The target is the bacterial toxin MazF.

Target sequence: MKRGEIRTLQADGYASKPRPLVIVQSDAVDRFDSVITCLLTSYDSSDIDTRVRLEPSPENGLNKVSYVMTDKIVTVDRKLLGYQVGVVDDAAMANIGRQLMRVLGLL

Starting antibody Fv, numbered sequentially along each chain: VH: QVQLVQSGAEVKKPGASVKVSCKGSGYIFSHGTMHWVRQAPGQRLEWIGEIILEFGTAKYNQKFKGRVTLTVDISASTAYMELSSLRSEDTAVYYCARNIPYDFDIAGPAIWGQGTLVTVSS VL: DVVMTQSPLSLPVTPGEPASISCRSSQSLVEDDGMIPLNWYLQKPGQSPQLLIYGASSRFSGVPDRFSGSGSGTDFTLKISRVEAEDVGVYYCMQSLESPITFGQGTKVEIK

Predicted structure:
């Protein structure tokens, strides 16, 4: 599992709705049983600057315009991460990093 | 192009077991969830359970009281439903159905197999 | 378990006319993120169910635009703007908010 991968999360207690997420944890921060992620949504968030728009592409594996929700930071047990949907491109990952710093008050 | 093909009809006696297979054709069988649903004659659709294909992890409708086991053989692109201690009221058409693994807005069954008639006769 | 209740259970229609099917859930189906895991299926005679509508109002790929879904909370509606002969069969609503997944009783649509 590497930073920038889009993977599925199986939500507990619900009939099978895999949730997409992006791994945002640095690859240099490893060897934990958990990983830090941001949730994805297809809900139109174009007016929310801290949510990063992703256009669907073969590389990211998305079939709809989606938004990386830097306001929905979730620590997930690695055992709950499913198959890889795709990979977010480097430019989008840099923007996600900037928005995470804004959301966390580090700018 | 994604298709689910189920095993043929079965006739069983009360107390026996039945194992229905569901073979998927598609590029990445292990991505997603397989549901199992049955329909007794003249009755509504009834959800039996689901299995996360990649993990082999299943959830069951408690109505079946531990009589059902869902399994998967990823190398054979086949999911299985086994129902034990059969009763006459288990006579039904049994369907496998899967989600669309890369469409996260669609919850639950989307692509259905053709169904397997299981008849339990006393 | 979430109880799904459809009405009517039988719906004779004239080709070219509209049809409307109601589905009610015993509890709200709105998730915390605003999603509504409510699907509609058609089971044509002798066939497996096929997905028509997901998320209460979204048409599945390949479904004609004469089919539309609406509703939120506990009350949902499937509409067929102009019924065609190929639309006959049993329509089911389904919730997947809570385990176990549950279906309505079905509404049998027939041409009169």
């Amino acid at each position: 599992m590497k930073r920038g991968e889009i993977r599925t999360l199986q939500a507990d207690g619900y009939a099978s709705k895999p949730r997409p997420l992006v791994i945002v944890q640095s690859d240099a921060v490893d060897r934990f049983d958990s990983v830090i992620t941001c949730l994805l949504t297809s809900y139109d968030s174009s007016d929310i600057d801290t949510r990063v728009r992703l256009e669907p592409s073969p590389e990211n594996g998305l079939n709809k315009v989606s938004y990386v929700m830097t306001d929905k930071i979730v620590t997930v047990d690695r055992k709950l991460l499913g198959y890889q949907v795709g990979v977010v491109d480097d430019a989008a990952m840099a923007n996600i990093g900037r928005q995470l710093m804004r959301v966390l008050g580090l700018l | 192009q994604v298709q689910l093909v189920q095993s043929g009809a079965e006739v069983k006696k009360p107390g026996a077991s039945v194992k229905v297979s569901c073979k998927g054709s598609g590029y990445i069988f292990s991505h997603g969830t397989m549901h199992w649903v049955r329909q007794a004659p003249g009755q509504r659709l009834e959800w039996i359970g689901e299995i996360i294909l990649e993990f082999g992890t299943a959830k069951y409708n408690q109505k079946f009281k531990g009589r059902v086991t869902l399994t998967v053989d990823i190398s054979a692109s086949t999911a299985y439903m086994e129902l034990s201690s059969l009763r006459s009221e288990d006579t039904a058409v049994y369907y496998c159905a899967r989600n669309i693994p890369y469409d996260f807005d669609i919850a639950g069954p989307a692509i259905w197999g053709q169904g397997t008639l299981v008849t339990v006769s006393s | 378990d979430v109880v799904m209740t459809q009405s009517p259970l039988s719906l004779p229609v004239t080709p070219g006319e509209p049809a409307s099917i109601s589905c009610r859930s015993s509890q709200s189906l709105v998730e915390d993120d605003g999603m509504i895991p409510l699907n509609w299926y058609l089971q044509k005679p002798g066939q497996s169910p096929q997905l028509l509508i997901y998320g209460a109002s979204s048409r599945f790929s390949g479904v004609p635009d004469r089919f539309s879904g609406s509703g939120s909370g506990t009350d949902f509606t499937l509409k067929i703007s102009r019924v065609e002969a190929e639309d006959v069969g049993v329509y089911y609503c389904m919730q997947s908010l809570e385990s176990p997944i549950t279906f309505g009783q079905g509404t049998k649509v027939e041409i009169k």

All structures and effects described here are computed rather than measured, and real binding may differ.

## Design 1

Heavy T33 grazes target Q10, while heavy F104 rests against target T8, P18, P20 and V85. What do heavy T33→S and F104→W do?

The pair is predicted to impair binding, so the starting antibody remains the baseline. Heavy S33 has no lasting contact, and the tryptophan keeps target P20 but trades its other partners for L62. The larger ring may fit this patch poorly, though either swap could be responsible.

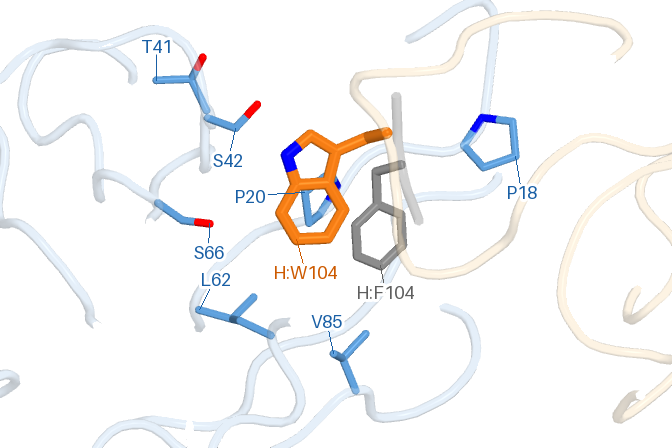
Heavy F104→W near target P18, P20, L62 and V85, with the old side chain gray, the new one orange and target residues blue. Only one of the repeated predictions is pictured each time, with dashes for its possible hydrogen bonds; a bond that most other predictions lack is treated as absent in the text.

## Design 2

The backbone of heavy P101 hydrogen-bonds to target Y83. How does heavy P101→S fare alongside heavy F104→N, which replaces the ring lying against target P18 and P20?

This design is predicted to bind worse, and the baseline stays. The serine bonds to target Y83, while the asparagine touches target P20 and forms hydrogen bonds with K17 and L40. The pose shifts, however, and light E31 loses its salt bridge to target K17. Polar contacts may be a poor substitute for aromatic packing here.

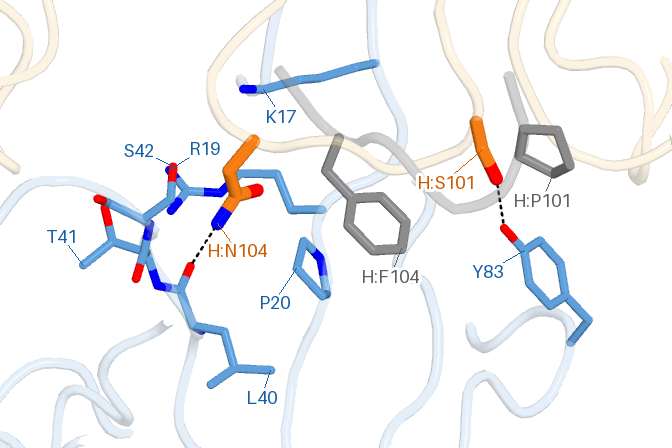
Heavy F104→N and P101→S with target K17, P20, L40 and Y83.

## Design 3

Heavy F55 lies against target G82, and light L97 has no stable partner. What follows from heavy F55→V and light L97→M?

Predicted binding is worse, and neither swap is kept. The valine only brushes target K79 and L81, as the methionine does target A15 and S16. Heavy F104 also loses target P18. Valine is perhaps too short to replace the ring.

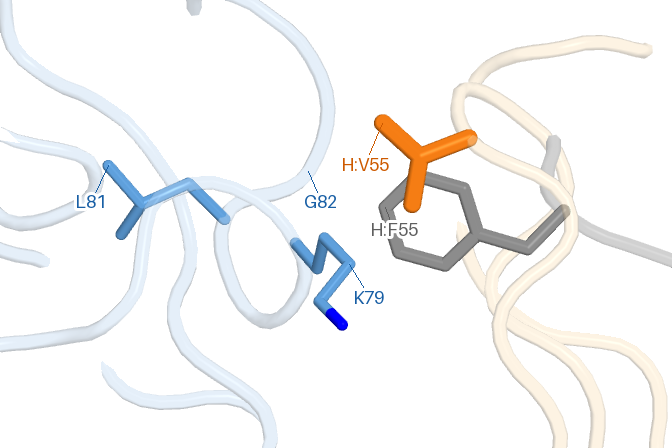
Heavy F55→V with target K79, L81 and G82.

## Design 4

Heavy I52 contacts target Q10, and heavy F104 covers the patch around target P20. What happens with heavy I52→T and F104→V?

The swaps are predicted to impair binding greatly and are dropped. No reliable pose emerges, so the new contacts are unknown. Shrinking both hydrophobic side chains plausibly removes too much packing.

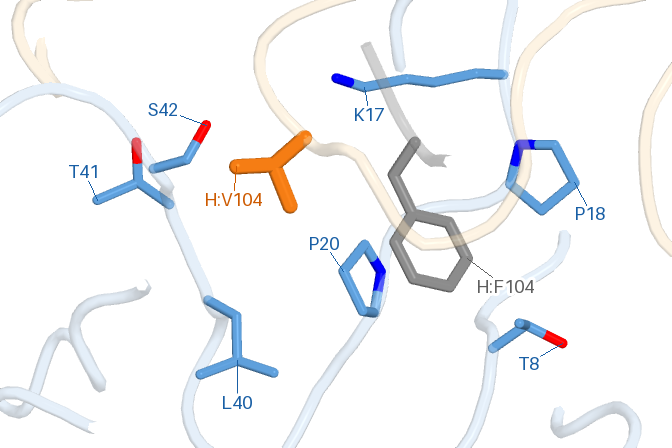
Heavy F104→V with target T8, P18 and P20.

## Design 5

Heavy T33 lightly touches target Q10. Heavy E54 sits against target G82 and Y83, bonding to the latter's backbone. What is the effect of heavy T33→E and E54→R?

The design is predicted to bind far worse, leaving the baseline unchanged. Its pose is too uncertain for contacts to explain the result. Adding one charge and reversing another may disturb a closely fitted surface.

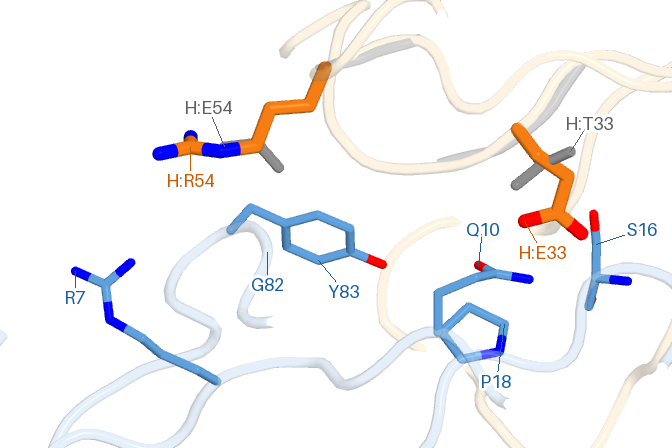
Heavy E54→R and T33→E, laid onto the earlier design's pose, with target Q10, G82 and Y83.

## Design 6

Heavy D105, in CDR-H3, hydrogen-bonds to target S42 and forms a salt bridge with K64. Light S96 skims target A15. How do heavy D105→W and light S96→G compare with the baseline?

Together they are predicted to improve binding, and this becomes the baseline. The tryptophan spreads over target P20, L40, T41, S42 and K64, the glycine brushes target S16, and light D33 gains contact with target T41 and M69. The benefit could come from the added packing or from glycine letting CDR-L3 settle closer.

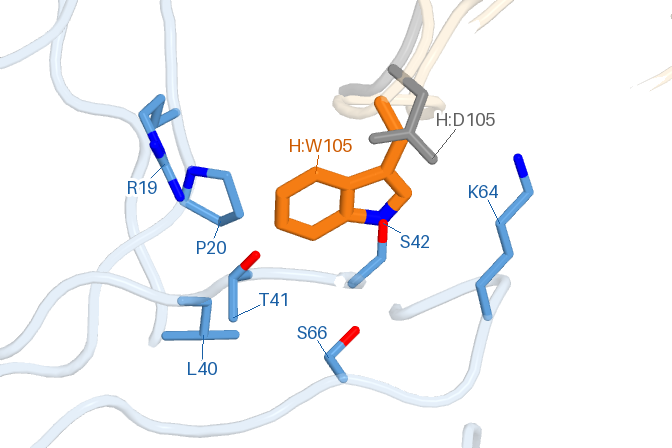
Heavy D105→W with target P20, L40, T41, S42 and K64.

## Design 7

Heavy A107 leans on target K17. Light D33 forms a salt bridge with target R19 and contacts T41 and M69. What comes of heavy A107→S and light D33→K?

Much worse binding is predicted, so both are discarded. The serine scarcely reaches target K17, and the lysine lies against target R19. Replacing an attraction with neighboring positive charges is a likely cause, although the serine may contribute.

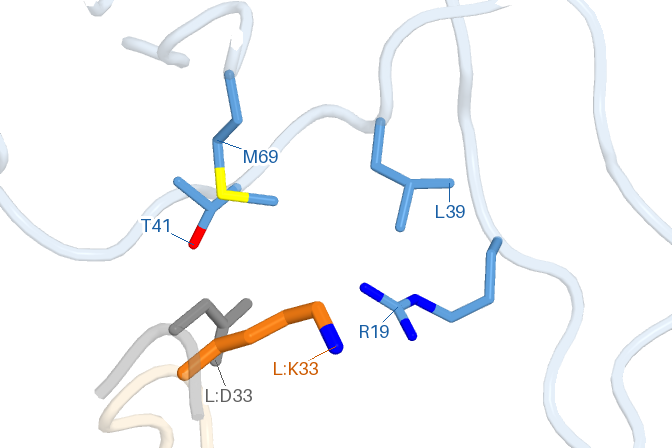
Light D33→K with target R19, T41 and M69.

## Design 8

Heavy T33 now just reaches target P18, and light P37 makes no persistent contact. What do heavy T33→Y and light P37→D bring?

This design is predicted to bind better, and both swaps join the baseline. The tyrosine fits against target Q10, K17 and P18, while the aspartate forms a salt bridge with K17. Filling space and pairing a charge apparently outweigh losses elsewhere, including the bridge from light D33 to target R19.

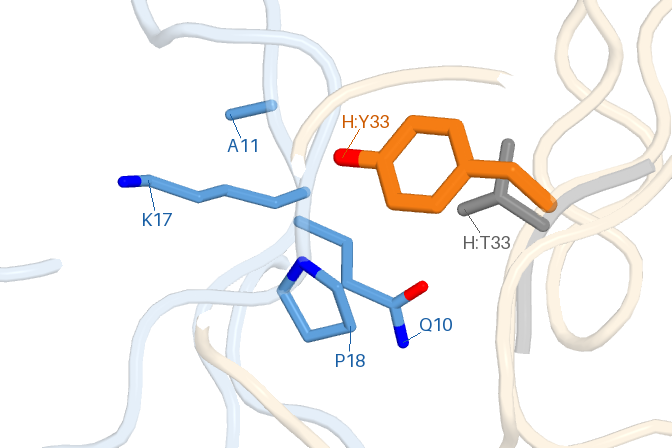
Heavy T33→Y with target Q10, K17 and P18.

## Design 9

Light D33 hydrogen-bonds to target T41 and touches M69, while light G34 grazes target Y43. How does the antibody respond to light D33→W and G34→Y?

The pair is predicted to impair binding severely, and the baseline holds. The tryptophan meets target R19, L39, M69 and K72, and the tyrosine meets target Y43. Meanwhile, light D32 loses a salt bridge to target K72, and light G96 loses a backbone hydrogen bond to target S16. The bulky rings may push these polar partners apart.

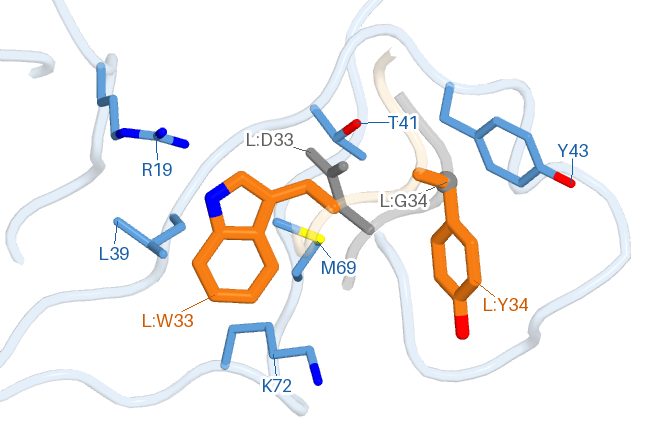
Light D33→W and G34→Y with target R19, Y43, M69 and K72.

## Design 10

Heavy I28 has no regular target contact. Heavy W105 covers target P20, L40 to S42 and K64, and bonds to N63. What results from heavy I28→T and W105→D?

Predicted binding is about the same, so the baseline is retained. The threonine stays unengaged, while the aspartate restores the hydrogen bond to target S42 and the salt bridge to K64. Heavy Y102 also gains packing against target Y83 and V85. These contacts seem roughly to offset losing the large ring.

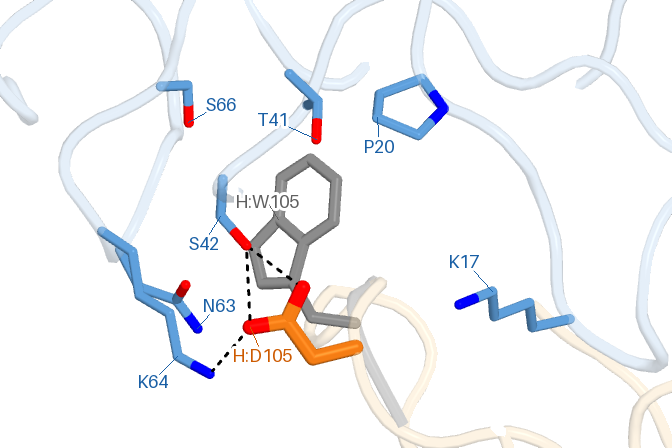
Heavy W105→D with target P20, S42, N63 and K64.

## Design 11

Heavy I106 brushes target S16 and K17, and the framework residue light Y54 hydrogen-bonds to target K64. Where do heavy I106→D and light Y54→Q lead?

The design is predicted to bind far worse and is set aside. The aspartate forms no salt bridge despite lying near target K17, and the glutamine loses target K64. Heavy Y33 also comes away from target K17. The lost bond may matter, or the isoleucine may help shape CDR-H3.

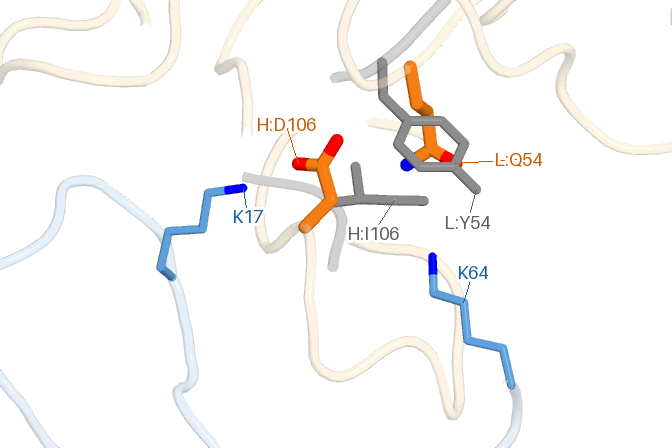
Heavy I106→D and light Y54→Q with target K17 and K64.

## Design 12

Heavy G32 makes glancing contact with target Q10, and heavy W105 occupies the surface around target S42 and K64. What happens when heavy G32→L accompanies W105→D?

This combination is predicted to improve binding and becomes the baseline. The aspartate again engages target S42 and K64, and heavy Y102 again meets target Y83 and V85. The comparison with design 10 points toward the leucine, yet it has no steady contact that explains the gain. It may support the shape of CDR-H1.

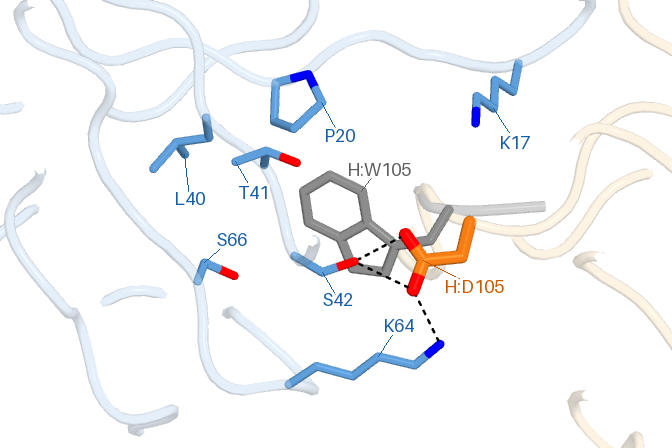
Heavy W105→D with target T41, S42 and K64.

## Design 13

Heavy H31 rests on target Y83, and light E31 forms salt bridges with target K17 and R19. How do heavy H31→N and light E31→F fare?

They are predicted to impair binding and are not carried forward. The asparagine bonds to target T8 and touches P18, while the phenylalanine lies against target Y14 and R19. These contacts probably fail to repay the lost salt bridges and the release of target Y83 by heavy positions 31, 101 and 102.

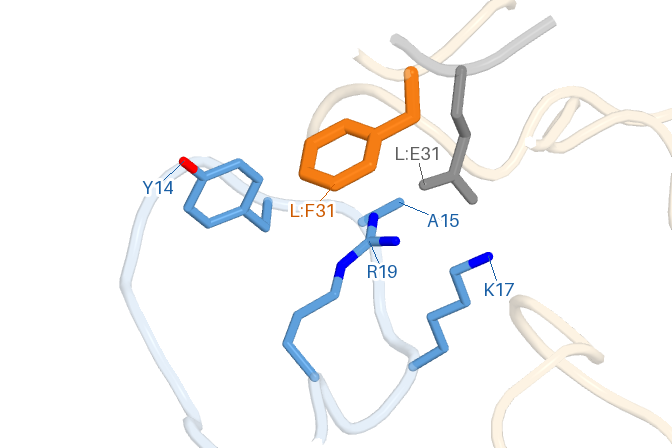
Light E31→F with target Y14, K17 and R19.

## Design 14

Heavy G108 and light G96 each hydrogen-bond to target S16, backbone to backbone. What do heavy G108→R and light G96→F do?

Far worse binding is predicted, and the baseline stands. The arginine bonds to the backbone of target A15 and S16, but the phenylalanine only skims A15, and light I101 loses target S16. Large side chains likely prevent the close approach that glycine allows.

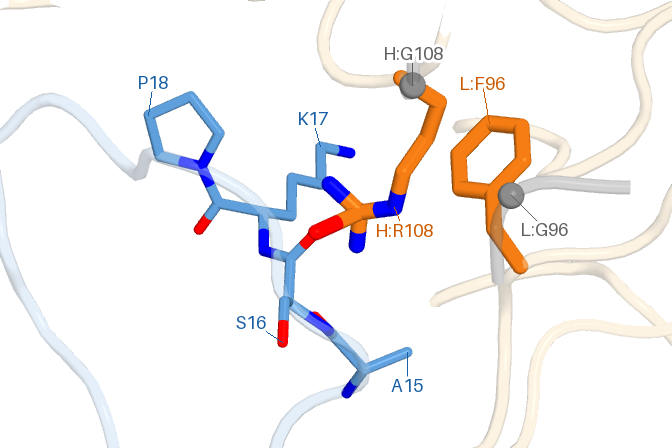
Heavy G108→R and light G96→F with target A15, S16 and K17.

## What the predictions favor

Design 12 ranks best overall and is predicted to bind far better than the start. It carries heavy G32→L and T33→Y with light P37→D and S96→G, and heavy position 105 is aspartate again.

Its sequence: VH: QVQLVQSGAEVKKPGASVKVSCKGSGYIFSHLYMHWVRQAPGQRLEWIGEIILEFGTAKYNQKFKGRVTLTVDISASTAYMELSSLRSEDTAVYYCARNIPYDFDIAGPAIWGQGTLVTVSS VL: DVVMTQSPLSLPVTPGEPASISCRSSQSLVEDDGMIDLNWYLQKPGQSPQLLIYGASSRFSGVPDRFSGSGSGTDFTLKISRVEAEDVGVYYCMQGLESPITFGQGTKVEIK

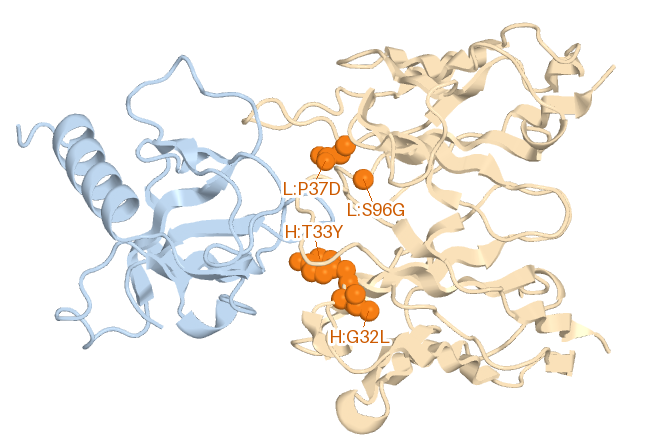
The whole final complex, with the target pale blue, the binder pale orange and side chains that differ from the start as orange spheres.

Because the swaps come in pairs, preferences at single positions are inferences. The predictions favor aromatic packing from heavy F104 around target P18 and P20, heavy Y33 along target S16 to P18, and heavy F55 at target G82. Heavy H31, E54, P101 and Y102 hold target Y83, while heavy I52 meets target Q10.

They also favor acidic partners for the target's basic residues: light E31 and D37 around target K17 and R19, and heavy D103 at target K64, supported by light Y54. Heavy position 105 accepts either aspartate or tryptophan. Beside target S16, glycine suits heavy 108 and light 96.

The changes to avoid, by these predictions, are positive charge near target R19, bulky rings at light 33 and 34 together, replacement of heavy F104, and large side chains in place of the glycines that meet the target's backbone.